Replacements in an antibody Fv against a PTS EIIA type-4 domain-containing protein

The target is a PTS EIIA type-4 domain-containing protein from Lactobacillaceae.

Target sequence (residues cited without a prefix): MNYIISSHGGYAIAALHSCEMITGDLPNFYTYSFKGQNNINDVKKDYEDIIDRNNLNYKSTIILTDINSGTPNNAAIMLAAEKKIKSIYTGFSLSDLVFIAMGEEIDKVFESKLENSGKIKIPEIDENEEEEED

Starting Fv (heavy chain H: and light chain L:, each numbered sequentially): VH: QVQLVQSGSELKKPGASVKVSCKASGYTSTNYNMHWVRQAPGQGLEWMGWISARTGLPTYADDFKGRFVFSLDTSVSTAYLQISSLKAEDTAVYYCARRGGDIPQFTYWGQGTLVTVSS VL: DIVMTQSPLSLPVTPGEPASISCKSSQSFLNDFILSKMLAWYLQKPGQSPQLLIYWASRRFSGVPDRFSGSGSGTDFTLKISRVEAEDVGVYYCKQLFMGNAFGQGTKLEIK

A model of the two together, with the target as the first chain:
Amino acid sequence: MNYIISSHGGYAIAALHSCEMITGDLPNFYTYSFKGQNNINDVKKDYEDIIDRNNLNYKSTIILTDINSGTPNNAAIMLAAEKKIKSIYTGFSLSDLVFIAMGEEIDKVFESKLENSGKIKIPEIDENEEEEED
Amino acid sequence: QVQLVQSGSELKKPGASVKVSCKASGYTSTNYNMHWVRQAPGQGLEWMGWISARTGLPTYADDFKGRFVFSLDTSVSTAYLQISSLKAEDTAVYYCARRGGDIPQFTYWGQGTLVTVSS
Amino acid sequence: DIVMTQSPLSLPVTPGEPASISCKSSQSFLNDFILSKMLAWYLQKPGQSPQLLIYWASRRFSGVPDRFSGSGSGTDFTLKISRVEAEDVGVYYCKQLFMGNAFGQGTKLEIK
Repeated sequence: MNYIISSHGGYAIAALHSCEMITGDLPNFYTYSFKGQNNINDVKKDYEDIIDRNNLNYKSTIILTDINSGTPNNAAIMLAAEKKIKSIYTGFSLSDLVFIAMGEEIDKVFESKLENSGKIKIPEIDENEEEEED
Repeated sequence: QVQLVQSGSELKKPGASVKVSCKASGYTSTNYNMHWVRQAPGQGLEWMGWISARTGLPTYADDFKGRFVFSLDTSVSTAYLQISSLKAEDTAVYYCARRGGDIPQFTYWGQGTLVTVSS
Repeated sequence: DIVMTQSPLSLPVTPGEPASISCKSSQSFLNDFILSKMLAWYLQKPGQSPQLLIYWASRRFSGVPDRFSGSGSGTDFTLKISRVEAEDVGVYYCKQLFMGNAFGQGTKLEIK
């Protein structure tokens, strides 16, 4: 399975670098940085170039996008409809990449991603009670 | 097919610098990072860190932040480890290593480079 | 920050007898299944570079004899050699891949 991580600007590159600090190297992960000048057909061709230059199998390629809108995501949808890449997921986080890299099922990763995010409850420490009880 | 060939042994005085090379061959992908591992005489293996093949950015293990510098020259498929201000405790064999394609463990190792720091 | 602790550090064995090496991780941040996929065993024979024996805690690397087996999960792992041969002499290392590559101290296996 091969992954193209696609984002507006340098987010995908940074996210993959951070992921590799945790999981070790990920040679089957590739990045795309959308600079804003390219239209949907240009980005679709850029994805095809990544797959072709690296001699990847289209049907074993998954595209992960930063947000569920915009040119990178729409180009991935067009490519899937035309070239039949395996699947597309959107809204990836560092936590998602880490679990994918470690071999979790990608559908399960995205189904349960909210369990790894949210408001952190900070327990209160009663310093006066601790002093009194000592 | 995949080979990692390191430069020869070095004898240095304290305070000098050394640059160990690791030439990679037998693969075409630029997504494989290069790792460095130290082994002092009679001691175990210590992972020193790695350098990203895609960005050229190094990551160092805590004990190797400072005098140790990783670099790449992609034009000759060669990774480098440079050690400055050499100390006697830097005497060790230094290995380069790469993960397998599908195996996320070091399946490829260089032959090792002995660096001896002696007055 | 993960420390891998091996025992024993020295293991003299009579040829033909079994050997067992323990490896323990200082902590776990993930479920046992994922951590098992990040645990490996290496052998360094005298005068040689290290070589991979076991990955995913229990999977033998290509060319490794079936007398070698790995087991364990979470924080506790074991390498077993069912019948030690003279060619098995060397130093055995476990390694955890999570948050960096942490080697154990090594276990020197020697023939009595």

None of these antibodies has been made or assayed, so all structures and binding effects are predictions.

The first step combines L:K37Q, L:L97D and L:M99W. L:Lys37 grazes Met102, L:Leu97 rests on Thr23, and L:Met99 lies against Ile22, their backbones hydrogen-bonded. Computed binding goes down sharply from the starting design, which remains the running best. No reliable binding mode emerges, perhaps because a snug site tolerates neither a charged aspartate nor a bulky tryptophan.

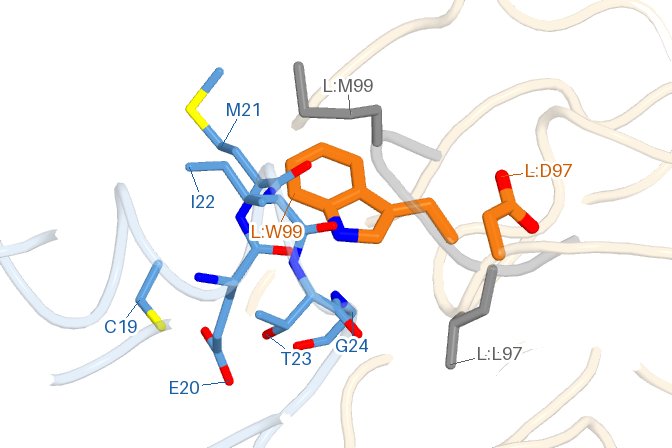
L:M99W and L:L97D are overlaid on the earlier pose near Ile22 and Thr23, with old side chains gray, new ones orange and target residues blue. Dashes in these pictures mark polar contacts in a single prediction; the text follows the consensus of the predictions, so the two can differ.

Next come H:N31G, H:R54K and L:L30G. H:Asn31 hydrogen-bonds to the Pro27 backbone, H:Arg54 forms a salt bridge with Glu20 and hydrogen-bonds to the backbones of Leu26 and Phe29, and L:Leu30 has no consistent partner. The predicted effect is strongly negative. The new contacts are uncertain, but lysine keeps the charge without arginine's spread of hydrogen-bond donors, so charge alone may be insufficient.

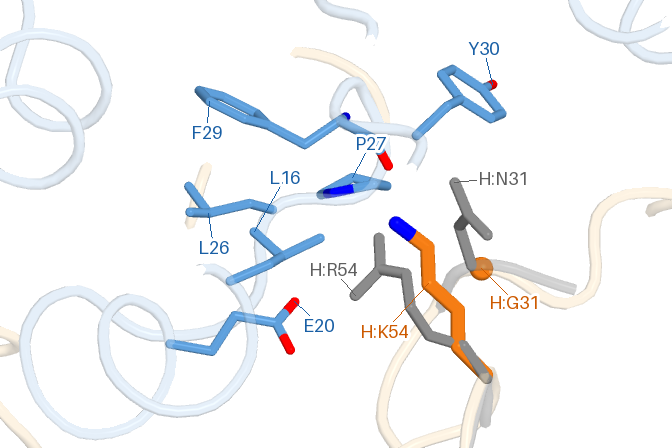
H:R54K and H:N31G are overlaid on the earlier pose beside Glu20, Leu26, Pro27 and Phe29.

The third step pairs H:R54T, at the partner of Glu20, with L:G100L, at a glycine that brushes Met21. This variant is expected to be a much weaker binder, and it cannot be placed reliably. Threonine is neutral and probably too short to stand in for arginine, although the leucine could also interfere.

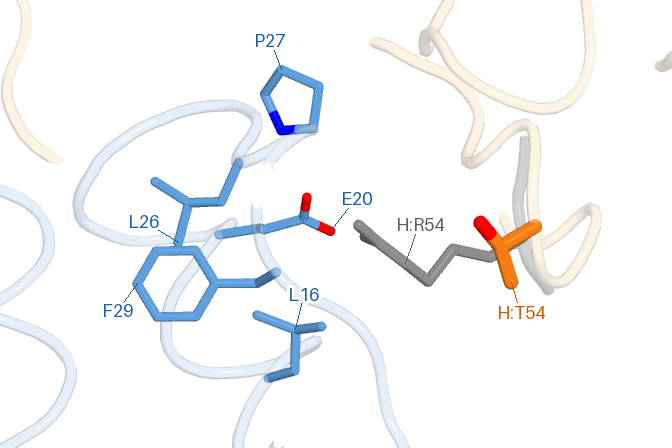
H:R54T is superimposed on the earlier pose near Glu20, Leu26 and Phe29.

In the fourth step, H:N31R and L:G100Q alter the neighbours of Pro27 and Met21, while H:R99L replaces an arginine that hydrogen-bonds to the Asp25 backbone and lies along Asp25 and Pro27. Together they are predicted to weaken binding greatly, leaving the complex ill-defined. One possible cause is that leucine's side chain cannot donate a hydrogen bond.

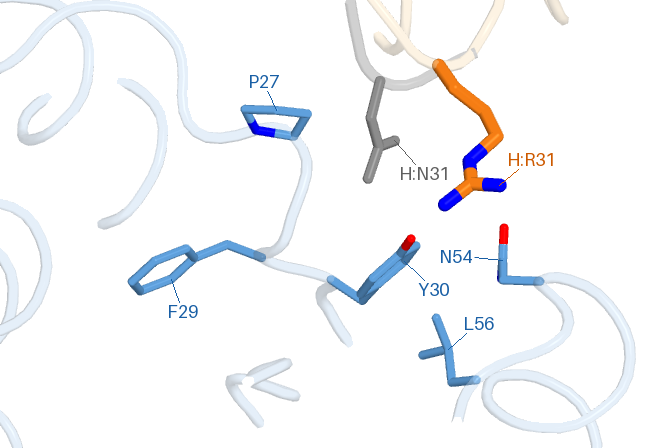
H:N31R is overlaid on the earlier pose near Pro27, Phe29 and Tyr30.

H:R54W, L:K37S and L:L97M then change the residues facing Glu20, Met102 and Thr23, respectively. Computed binding goes far down, with no trustworthy arrangement to inspect. Tryptophan cannot supply the salt bridge, which may account for part of the loss.

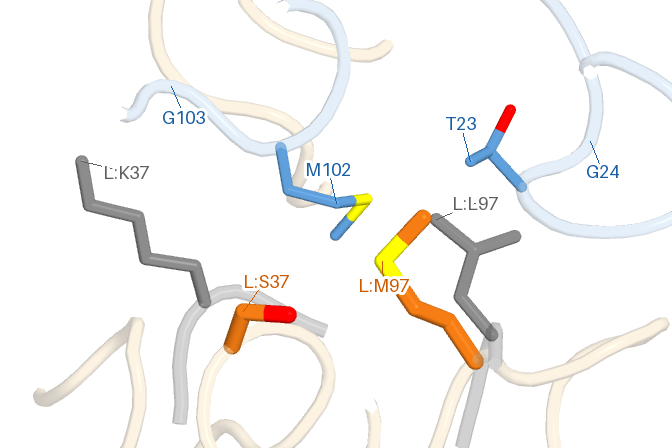
L:L97M and L:K37S appear with Thr23 and Met102.

The sixth step brings H:Y32R, H:L57V and L:M38S. H:Tyr32 leans on Pro27, L:Met38 meets Met102, and H:Leu57 makes no lasting contact. The set is expected to hurt badly. H:Arg32 and H:Val57 hold no stable contact, L:Ser38 only skims Met102, and H:Asn31 loses its hydrogen bond and H:Arg99 its packing at Pro27. New hydrogen bonds, from H:Asn33 to Asp25 and H:Arg99 to the Thr23 backbone, apparently cannot offset the lost nonpolar cover.

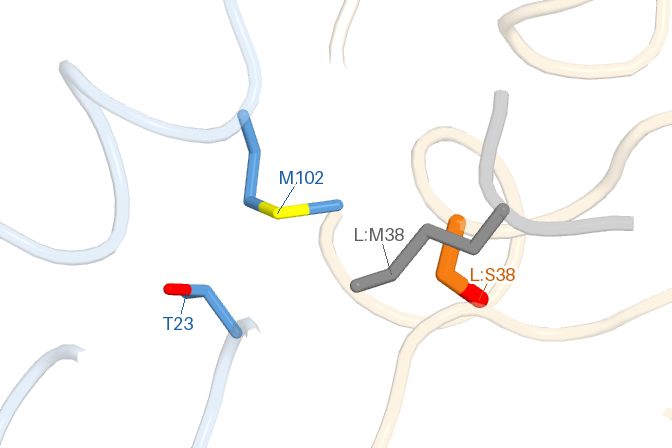
L:M38S is shown beside Thr23 and Met102.

H:R54I, H:T55F and H:L57I all fall in CDR-H2, and of the old residues only the arginine bridging to Glu20 steadily engages the target. The predicted effect is heavily negative, and the binding mode is unresolved. Like the earlier replacements of H:Arg54, this suggests a need for its guanidinium group, though none isolates it.

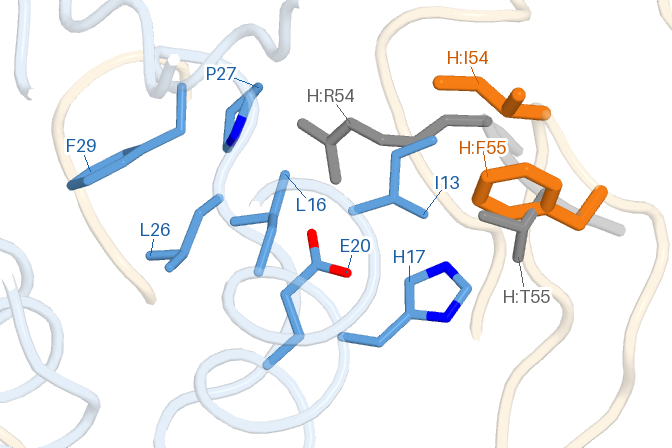
H:R54I and H:T55F appear with Leu16, His17 and Glu20.

The eighth step makes modest chemical changes, H:N31S, L:L97M and L:G100A, at residues adjoining Pro27, Thr23 and Met21, respectively. A far weaker binder is expected. Without a dependable structure, contacts cannot explain why.

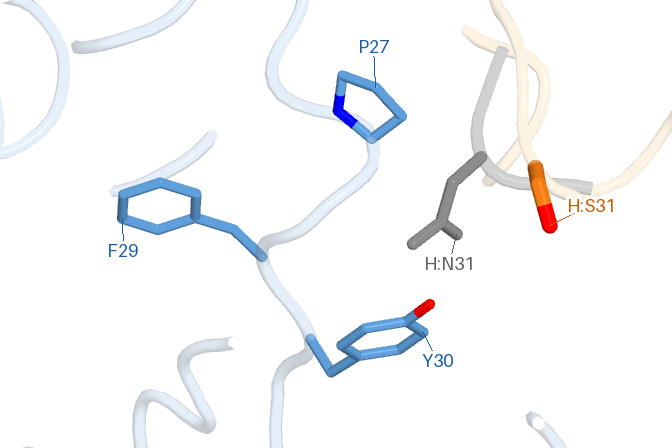
H:N31S is superimposed on the earlier pose beside Pro27, Phe29 and Tyr30.

The ninth step couples L:L30G, at a leucine with no steady partner, to L:G100K, at the edge of Met21. The pair is predicted to weaken binding severely, and no clear docking arrangement results. Loop shape may be responsible: glycine allows unusual backbone angles, so removing it can strain one loop while introducing it can loosen another.

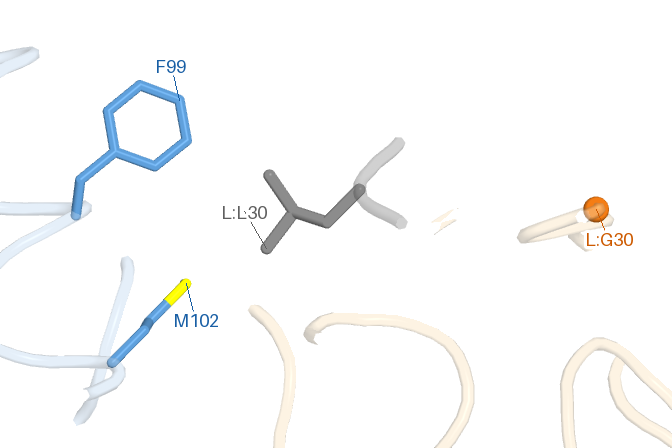
L:L30G is overlaid on the earlier pose near Phe99 and Met102.

Still from the starting design, the tenth step introduces H:N33S and L:I34V. H:Asn33 sits against Asp25, and L:Ile34 against Phe99 and Met102. Computed binding goes up, and this variant becomes the running best. H:Ser33 stays on Asp25 and adds a hydrogen bond through its own backbone, while L:Val34 keeps Phe99 but loses Met102. The smaller serine may let its loop settle closer, though neither replacement can be credited alone.

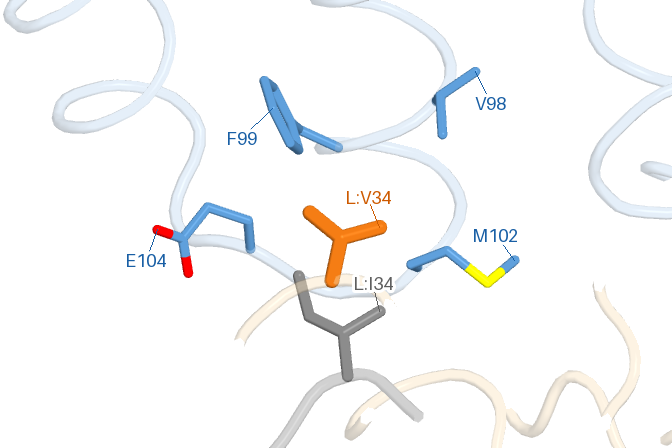
L:I34V is shown with Phe99 and Met102.

On this background come H:R99K, L:N31R and L:F33I. H:Arg99 engages Asp25 and Pro27, L:Asn31 lightly touches Phe99, and L:Phe33 rests on Glu104. The combination is expected to hurt greatly and is dropped. Its contacts cannot be assigned, but lysine may again be a poor substitute for arginine's flat, hydrogen-bonding head.

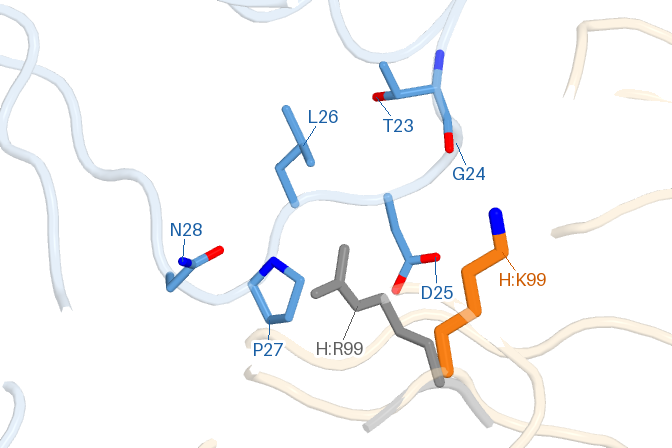
H:R99K is overlaid on the earlier pose near Asp25 and Pro27.

The twelfth step applies H:G101L, L:V34L and L:K37R. In the running best, H:Gly101 scarcely reaches Asn28, L:Val34 contacts Phe99, and L:Lys37 lies on Met102. The predicted effect is positive, and all three are carried forward. H:Leu101 covers Pro27 and Asn28, L:Leu34 spans Val98, Phe99 and Met102, and L:Arg37 stays on Met102. H:Asp102 gains a hydrogen bond to the Met1 backbone, while those from H:Asn31 to Pro27, H:Ser33 to Asp25 and L:Trp56 to Met102 disappear. Broader nonpolar burial plausibly outweighs these losses.

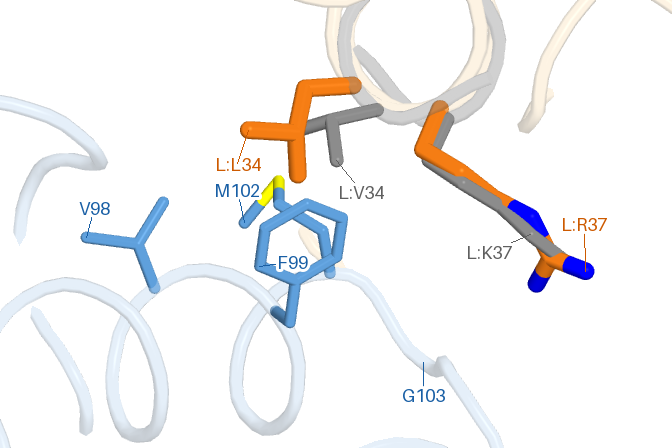
L:V34L and L:K37R appear with Val98, Phe99 and Met102.

H:R99N and H:L101E next replace the arginine on Asp25 and Pro27 and the leucine on Pro27 and Asn28. Computed binding goes down steeply, so the running best stands. H:Asn99 hydrogen-bonds to both backbone and side chain of Asp25, and the H:Glu101 backbone bonds to Asn28, but neither covers Pro27. The Met1 bond also goes, although packing grows at Glu20, Ile22 and Gly24. Uncovering the proline and bringing a negative charge near Asp25 probably cost more than the new contacts return.

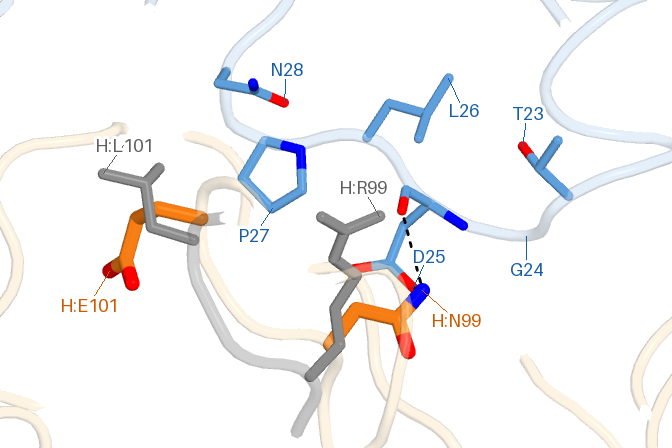
H:R99N and H:L101E are shown with Asp25, Pro27 and Asn28.

The fourteenth step combines H:W50Y, H:R99F and H:P104W. H:Trp50 and H:Arg99 both contact Asp25, and H:Pro104 meets Met102. The variant is expected to be a much weaker binder than the running best and is set aside. Its placement is unreliable, but phenylalanine lacks arginine's donors, and tryptophan may crowd Met102.

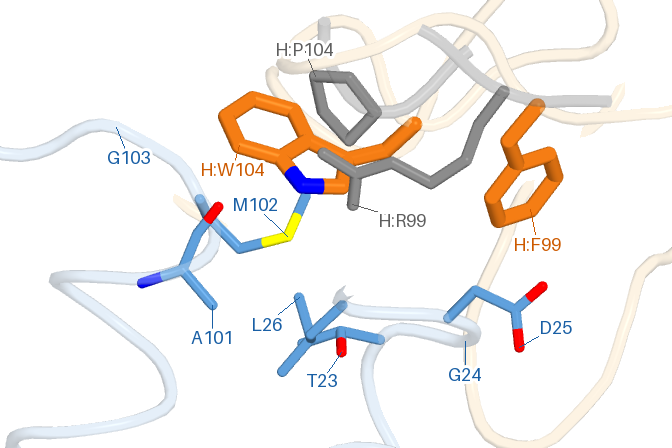
H:R99F and H:P104W are superimposed on the earlier pose near Asp25 and Met102.

The best design overall carries H:N33S, H:G101L, L:I34L and L:K37R. Its interface is modelled with confidence, and it is expected to be a much stronger binder than the start.

Final sequence: VH: QVQLVQSGSELKKPGASVKVSCKASGYTSTNYSMHWVRQAPGQGLEWMGWISARTGLPTYADDFKGRFVFSLDTSVSTAYLQISSLKAEDTAVYYCARRGLDIPQFTYWGQGTLVTVSS VL: DIVMTQSPLSLPVTPGEPASISCKSSQSFLNDFLLSRMLAWYLQKPGQSPQLLIYWASRRFSGVPDRFSGSGSGTDFTLKISRVEAEDVGVYYCKQLFMGNAFGQGTKLEIK

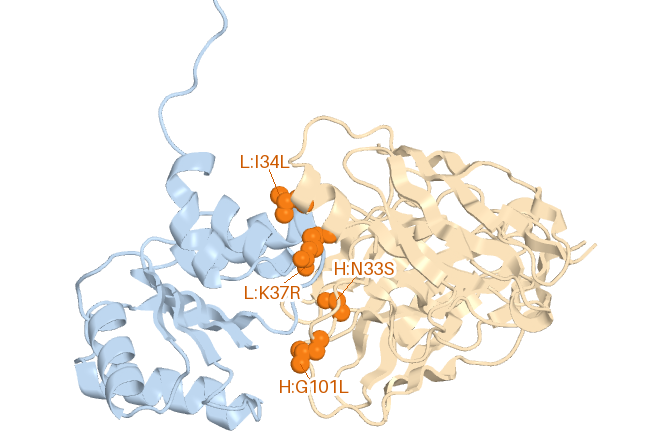
The final complex shows the target in pale blue and the Fv in pale orange, with side chains that differ from the start as orange spheres.

The predictions favor a heavy chain that grips the target from Glu20 to Phe29 with both polar and nonpolar groups. H:Arg54 pairs with Glu20 and bonds to the loop backbone, H:His35 and H:Arg99 hydrogen-bond to Asp25 alongside a small H:Ser33 and aromatic H:Trp50, and H:Tyr32 and H:Leu101 cover Pro27. In the light chain they favor mainly hydrophobic side chains: L:Phe33, L:Leu34 and L:Met38 on the patch formed by Val98, Phe99 and Met102, and L:Leu97, L:Phe98 and L:Met99 along Met21 to Thr23. They disfavor replacing H:Arg54 or H:Arg99, even with lysine, altering L:Leu30, L:Leu97 or L:Gly100, and trading cover of Pro27 or Met102 for polar groups. Since every step changes several residues, each preference remains an inference.